The target is a bacterial STAS/SEC14 domain-containing protein.

Target sequence: MAVTVIEGVDGKAIEVRMNGTLTHEDYQHFVPVIEKRIEQSGKIRLLVILDDFDGWTAGAMWDDIKFDVKHFSDIERLAIVGETKWESAMATFCRPFTTAAIKYFDHAELKAAEEWISEESD

Starting nanobody, numbered sequentially like the target: QVQLQESGGGLVQAGGSLTLSCAVSGLIDSIIFLGWFRQAPGKEREFVAAIATLGGRTYYTDSVKGRFTISRDNAKNTVFLQMNSLKPEDTAVYYCAALDEDNGDTDLPGGDWDYWGQGTQVTVSS

The predicted pose of the binder on its target:
């Protein structure tokens, strides 16, 4: 499975672990989980962990675009943890279609990402 | 069935600008990306730019970022490639292409798209 979703105790903080190449099928599985949390809690926080990640198929990119258009303002914070080579690509793919605060972390900084995602709002 | 027809190619001096157009017709409801590829003599066809048919997200190969802009006029079903600061290395036949959602397992730069135009020649002289 290229995507694993783990829910936080409060339902707002969601961990999404991605490996390999994401496909349309992967989005079909994980998007409904995310959407249910948005329905239940409103704005959510996402911790995305890129673990041996190789990118997206065109279908997955399309699914990501549909998700971003639909949920433009439903993400409060987005932490992306992965190899530095993906930071620029993720900024290009994510930033234009979300109002989320976005931070990028190296794998060695996973704990800092978890702390930032769990911080209380000011 | 989708038909693509490019226009706007020609001869231009280095540093110049050119706008390519692609008229898109047919059953386009399932098309998820529209884009441009190019092929220089003796080379493989390479990805240039793509635009999503929803939301307008765009993608570019590194060698054209900041110089080329892909855009779309939904009312006329036309895709454009604005090419600025042209270099002799940009000389190629430029192809308009469309990707169907049923072919979602491909990646955008891979060049395995579903529909192709006939191509238009762009020549950049030094």
């Amino acid at each position: 499975m290229a995507v694993t979703v783990i829910e936080g105790v409060d339902g707002k903080a969601i961990e999404v672990r991605m490996n390999g190449t994401l496909t349309h099928e992967d989005y079909q599985h994980f998007v409904p989980v995310i959407e249910k949390r948005i329905e239940q809690s409103g704005k959510i926080r996402l911790l995305v962990i890129l673990d041996d990640f190789d990118g997206w198929t065109a279908g997955a990119m399309w699914d990501d675009i549909k998700f971003d258009v639909k949920h433009f303002s439903d993400i409060e914070r987005l932490a992306i943890v992965g190899e530095t080579k993906w930071e620029s690509a993720m900024a290009t793919f994510c930033r234009p279609f979300t109002t989320a605060a976005i931070k990028y972390f190296d794998h060695a900084e996973l704990k800092a990402a978890e702390e930032w995602i769990s911080e209380e709002s000011d | 069935q989708v038909q693509l027809q490019e226009s706007g190619g020609g001869l231009v001096q280095a540093g110049g600008s050119l706008t390519l157009s692609c008229a898109v017709s047919g059953l386009i409801d399932s098309i998820i990306f529209l884009g441009w590829f190019r092929q220089a003599p003796g080379k493989e066809r390479e990805f240039v730019a793509a635009i999503a048919t929803l939301g307008g997200r765009t993608y570019y190969t590194d060698s054209v970022k900041g110089r080329f802009t892909i855009s779309r006029d939904n009312a006329k079903n036309t895709v454009f490639l604005q090419m600025n600061s042209l270099k002799p290395e940009d000389t190629a036949v430029y192809y308009c292409a469309a990707l169907d959602e049923d072919n979602g397992d491909t990646d955008l730069p891979g060049g395995d798209w579903d529909y192709w135009g006939q191509g238009t020649q762009v020549t950049v002289s030094s």

Every structure and binding outcome here comes from computation, not measurement.

## Mutant 1: L99V

L99, in the binder's CDR3, only grazes the target's A58, and L99V shortens it. Judged against the parent sequence (the best design so far), the mutant's predicted hold on the target is looser. No reliable pose emerges, and so faint a contact hardly explains the loss.

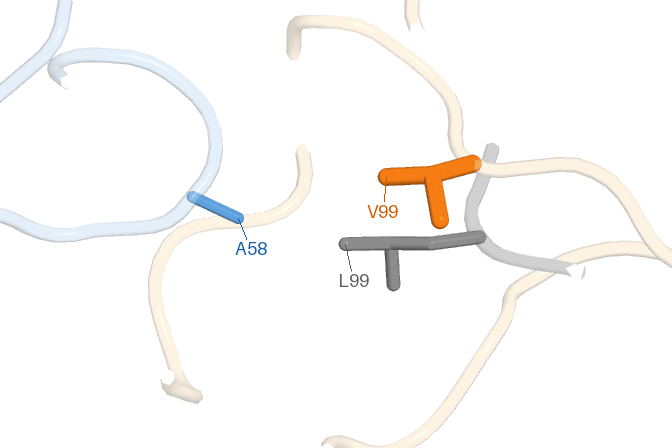
L99V near the target's A58, with the old side chain gray, the new one orange and the target blue. Here and below, any dashes link polar atoms that lie close in one sampled model; the text counts only contacts that most of the models share.

## Mutant 2: T106F

T106F puts an aromatic ring on a CDR3 residue that hydrogen-bonds, backbone to backbone, with the target's A58. This change is predicted to weaken the interaction. The binder's placement becomes uncertain, perhaps because the ring is hard to fit where two backbones run so close.

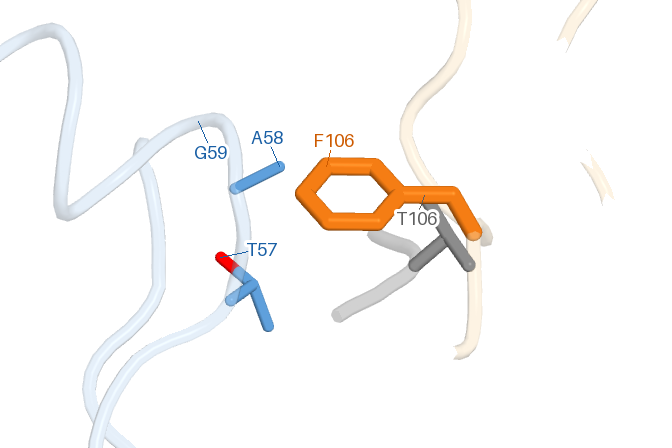
T106F overlaid on the parent's pose, with the target's T57, A58 and G59.

## Mutant 3: G104D

The backbone of G104, also in CDR3, hydrogen-bonds to the target's T57 and to the backbone of A58 and G59, where a loop enters a helix. G104D adds a charged side chain. The mutant is predicted to perform worse than the parent sequence, with no dependable pose. Glycine's small size and flexibility may be what permit this close approach.

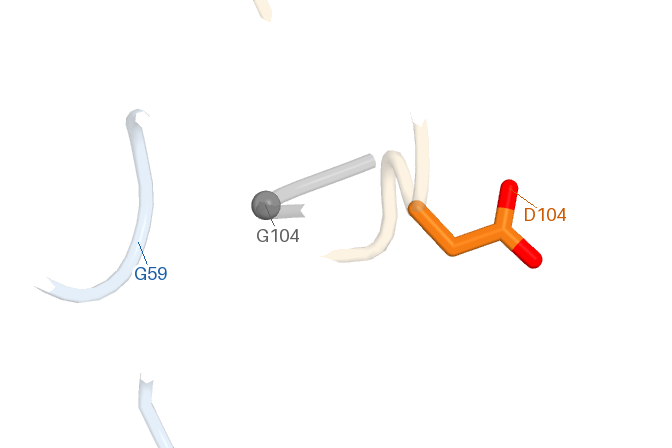
G104D overlaid on the parent's pose, beside the target's G59.

## Mutant 4: I32M, G104A, D107I

The binder's I32, in CDR1, rests against the target's W62. G104 supplies its backbone bonds, and D107 brushes the target's W56 and A58. With I32M, G104A and D107I, the binder is expected to bind less tightly, and it finds no clear position. Losing the glycine is a plausible cause, but the changes cannot be separated.

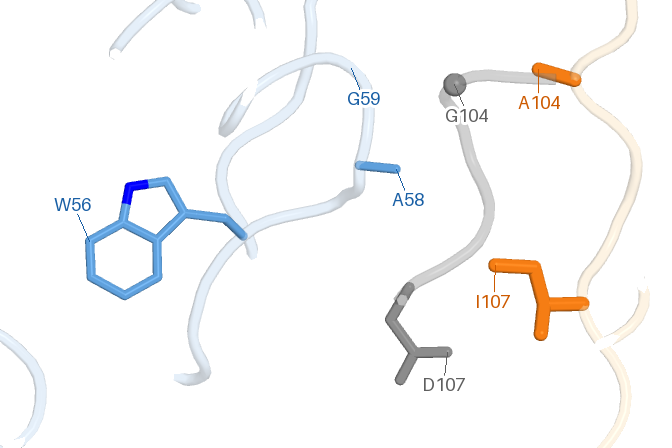
G104A and D107I overlaid on the parent's pose, with the target's W56, A58 and G59.

## Mutant 5: I32V

I32V trims one carbon from the side chain lying against the target's W62. Predicted binding falls, so the mutant is dropped. Its pose is unresolved, but valine may simply cover too little of the tryptophan ring.

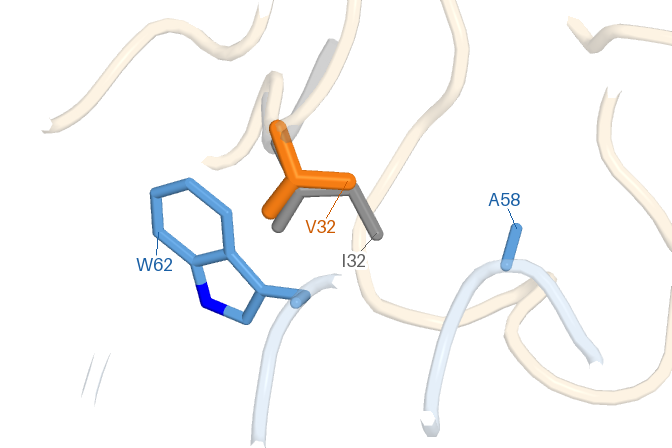
I32V beside the target's A58 and W62.

## Mutant 6: G104I

G104I places a branched hydrophobic side chain on the binder residue bonded to the target's T57, A58 and G59. With it in place, the binder underperforms the parent sequence in the prediction and has no convincing pose. Since aspartate also lost here, bulk or backbone stiffness looks a likelier problem than charge alone.

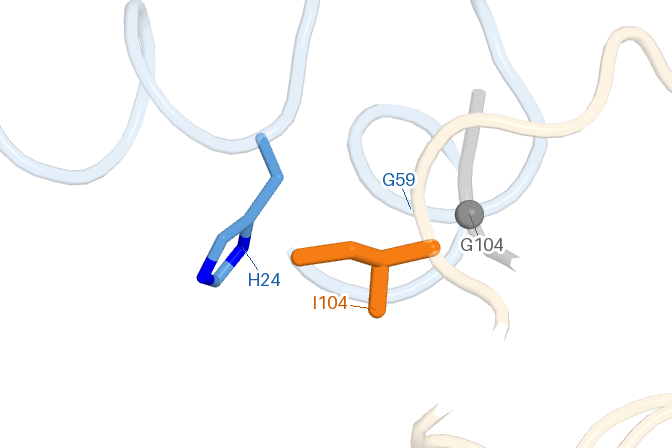
G104I with the target's H24 and G59.

## Mutant 7: I32F, Y59A, L99H

This mutant changes all three binder loops. I32F enlarges the neighbor of the target's W62, Y59A removes a CDR2 ring lying against the target's F93, and L99H replaces the leucine near the target's A58. The predicted hold is looser than the parent sequence's, and the pose is uncertain. Giving up the aromatic contact could be costly, though no change is tested alone.

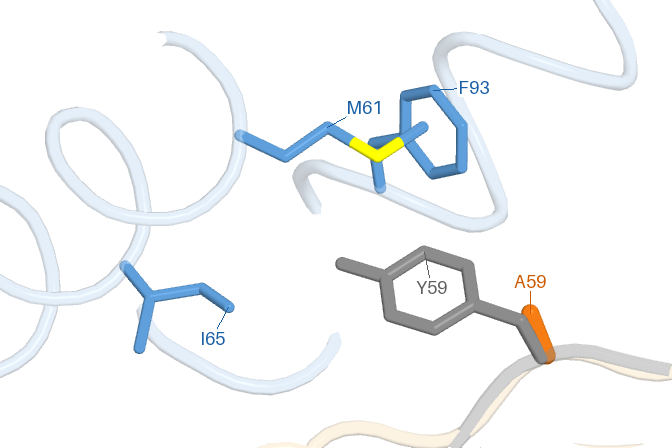
Y59A overlaid on the parent's pose, with the target's M61, I65 and F93.

## Mutant 8: R57I

R57, in CDR2, forms salt bridges with the target's D64 and D68, leans on I65 and F93, and hydrogen-bonds to F93's backbone. R57I weakens the predicted interaction and leaves no trustworthy pose. Isoleucine is hydrophobic, like arginine's stem, but probably falls short because it offers the aspartates no positive charge.

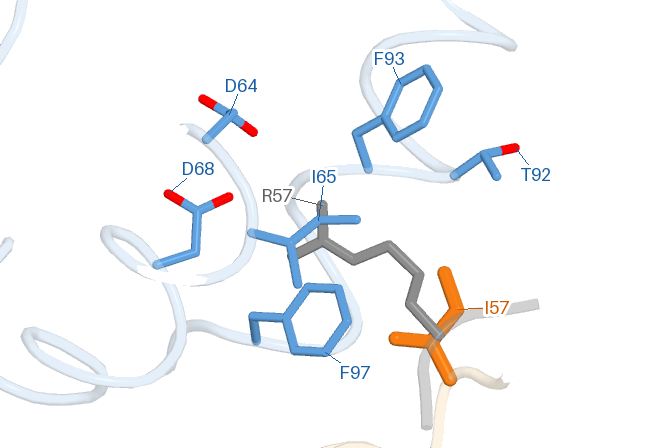
R57I among the target's D64, I65, D68, T92, F93 and F97.

## Mutant 9: L108F

L108, in CDR3, sits against the target's M61, and L108F swaps it for an aromatic residue. The mutant is predicted to perform far better than the parent sequence, and takes its place.

F108 keeps the M61 contact, adds the target's A58, and forms a backbone-to-backbone hydrogen bond with W56. The broader side chain likely fills this hydrophobic patch better and settles the loop close enough to make that bond. Elsewhere, the binder's Y59 reaches the target's M61 and L99 closes in on A58, while F33 loses A58 and R57 loses its bond to F93's backbone.

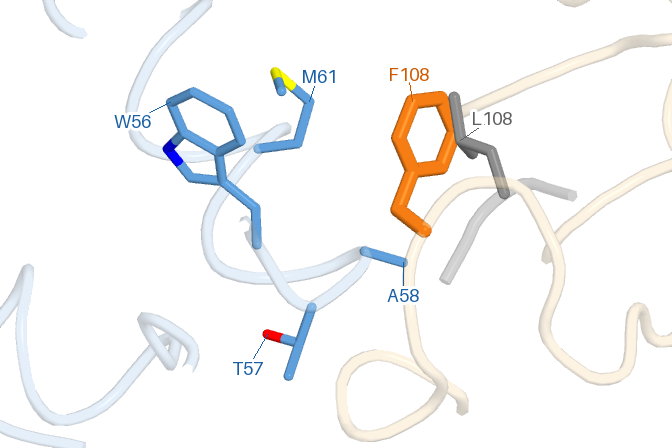
L108F with the target's W56, T57, A58 and M61.

## Mutant 10: F33L, Y59F, G104L

The parent sequence now carries L108F. Its F33, in CDR1, contacts the target's M61 and I65, Y59 contacts M61 and F93, and G104 keeps its backbone bonds. With F33L, Y59F and G104L, the binder is predicted to bind far less tightly, and no credible pose remains. The missing glycine is again a suspect, as is the lost ring at 33.

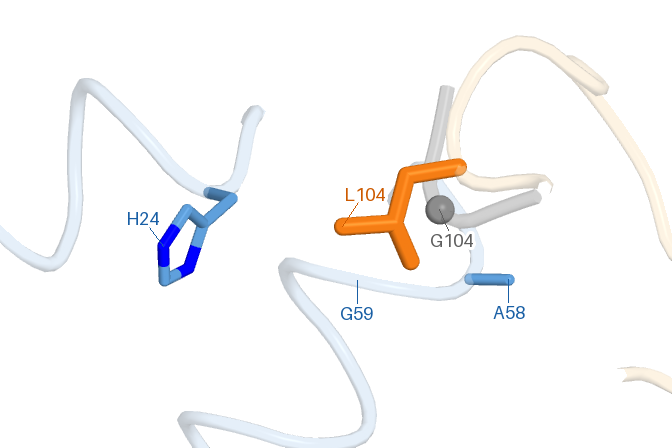
G104L overlaid on the parent's pose, with the target's H24, A58 and G59.

## Mutant 11: G104D

G104D returns, now alongside F108, at the binder position still bonded to the target's T57, A58 and G59. Predicted binding is far worse, so this one is dropped. The pose is again uncertain, suggesting that better packing at 108 cannot make up for disturbing this backbone contact.

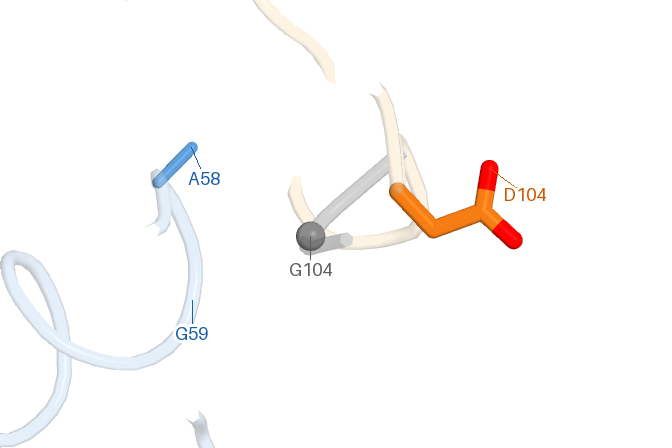
G104D overlaid on the parent's pose, with the target's A58 and G59.

## Mutant 12: I32M, Y59F, D107I

I32M puts a longer, flexible side chain by the target's W62. Y59F removes the hydroxyl from the ring against the target's M61 and F93, and D107I replaces a charge that skims its T21, W56, T57 and A58. With these in place, the binder is predicted to outperform the parent sequence, and all three carry forward.

M32 touches the target's A58 as well as W62, F59 keeps the tyrosine's partners, and I107 stays peripheral. The binder's F33 also picks up W62, and R57 regains its bond to F93's backbone. A more hydrophobic face plausibly suits this helix, but no single change can claim the gain. Each appeared earlier in a losing mutant that also replaced G104.

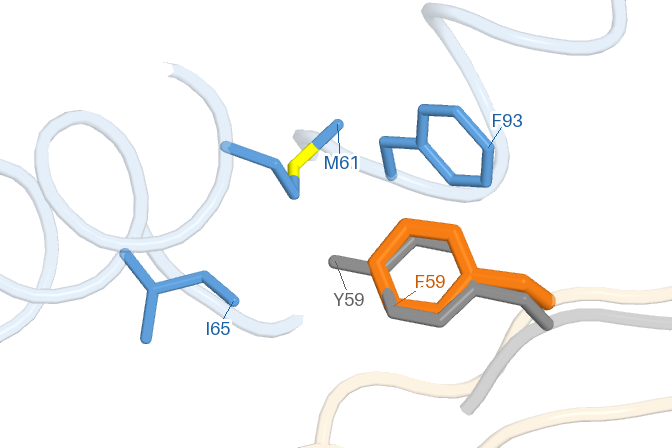
Y59F with the target's M61, I65 and F93.

## Mutant 13: L54F, F59Y, G104V

L54, in CDR2, nestles against the target's W62, I65, K66 and V69, while F59 meets M61 and F93, and G104 bonds to T57, A58 and G59. Judged against the parent sequence, the predicted hold with L54F, F59Y and G104V is looser.

F54 misses the target's I65, and both Y59 and R57 lose their packing against F93. V104 presses on the target's G59 and keeps the T57 and G59 bonds, but loses the one to A58. Any of these losses could contribute.

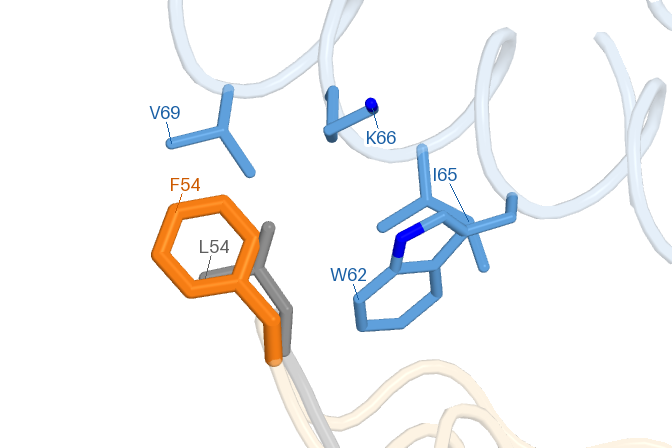
L54F with the target's W62, I65, K66 and V69.

## Mutant 14: R57L, G104Q, T106S

R57L replaces the arginine that pairs with the target's D64 and D68 and contacts I65, F93 and F97. G104Q and T106S alter the residues bonded to the backbone of the target's A58. Together they are predicted to weaken the interaction.

L57 lies against the target's I65, T92 and F93, but the salt bridges and hydrogen bond are gone. Q104 touches the target's H24 and G59 yet, like valine, gives up the A58 bond, while S106 keeps its own. New packing apparently does not repay the lost polar contacts.

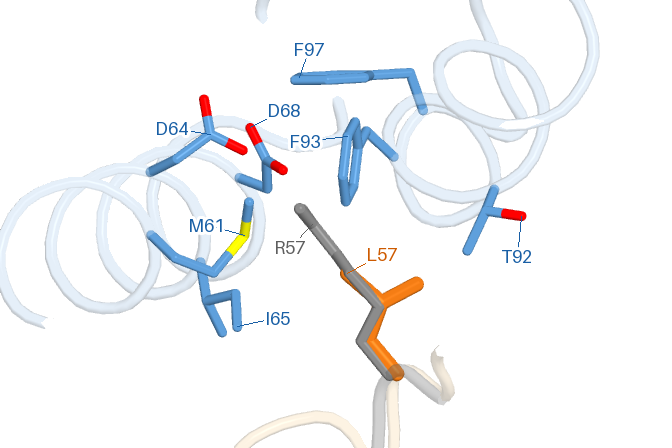
R57L among the target's M61, D64, I65, D68, T92, F93 and F97.

## Mutant 15: M32V, G104P, F108S

M32V shortens the binder's contact with the target's A58 and W62, G104P stiffens the hydrogen-bonding glycine position, and F108S removes the ring against the target's T57, A58 and M61. The mutant is predicted to perform far worse than the parent sequence, with no settled pose. All three are plausible liabilities: proline has no backbone NH to donate, and the smaller side chains cover less hydrophobic surface.

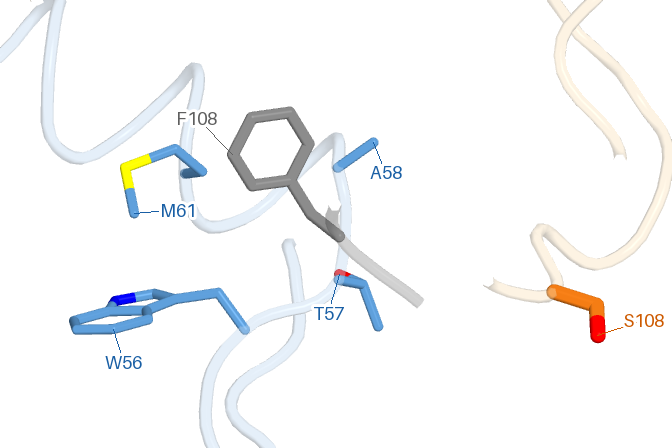
F108S overlaid on the parent's pose, with the target's W56, T57, A58 and M61.

## Mutant 16: L54P, T106D, F108L

L54P replaces the leucine against the target's W62, I65, K66 and V69. T106D adds charge at a backbone contact with the target's A58, and F108L restores the original leucine by M61. With these changes, the binder is expected to bind far less tightly, and its placement is unclear. Undoing L108F probably explains part of this, though the proline and aspartate may add to it.

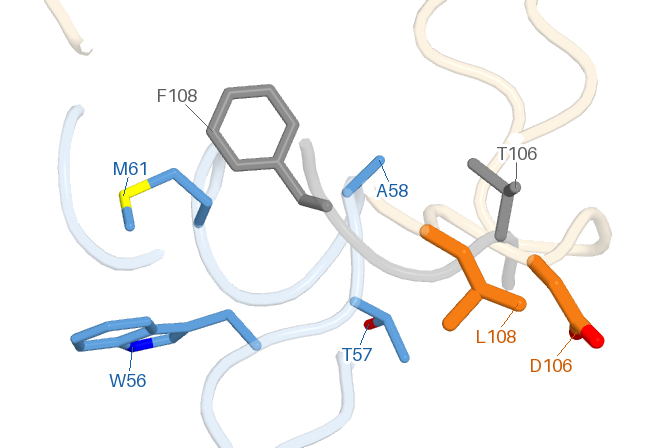
F108L and T106D overlaid on the parent's pose, with the target's W56, T57, A58 and M61.

## The final design

Mutant 12 is the best overall, carrying I32M, Y59F, D107I and L108F. It is predicted to bind far better than the starting nanobody, with moderate confidence in the modelled interface.

Final sequence: QVQLQESGGGLVQAGGSLTLSCAVSGLIDSIMFLGWFRQAPGKEREFVAAIATLGGRTFYTDSVKGRFTISRDNAKNTVFLQMNSLKPEDTAVYYCAALDEDNGDTIFPGGDWDYWGQGTQVTVSS

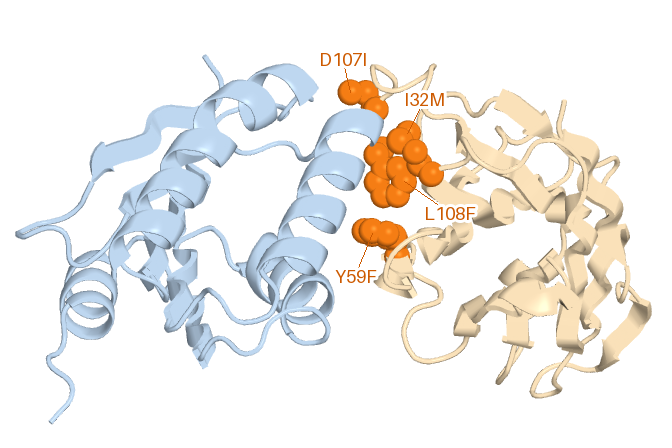
The final complex, with the target pale blue, the binder pale orange and the changed side chains as orange spheres.

## What this target wants

The predictions favor hydrophobic cover for the target's A58, M61, W62, I65 and nearby F93. On the binder, the best-supported gain is phenylalanine at 108. M32, F33, L54 and F59 complete that face, although the evidence for each comes from combined changes.

They also favor keeping the polar anchors: arginine at binder position 57 for the target's D64 and D68, and a CDR3 backbone that bonds to the target's W56 through G59 from positions 104, 106 and 108. That means glycine at 104 and, apparently, a small residue such as threonine at 106.

In these models, the things to avoid are any side chain at 104, since every mutant carrying one lost, along with a ring at 106, a hydrophobic replacement for R57, and trimming position 32 or 99 to valine.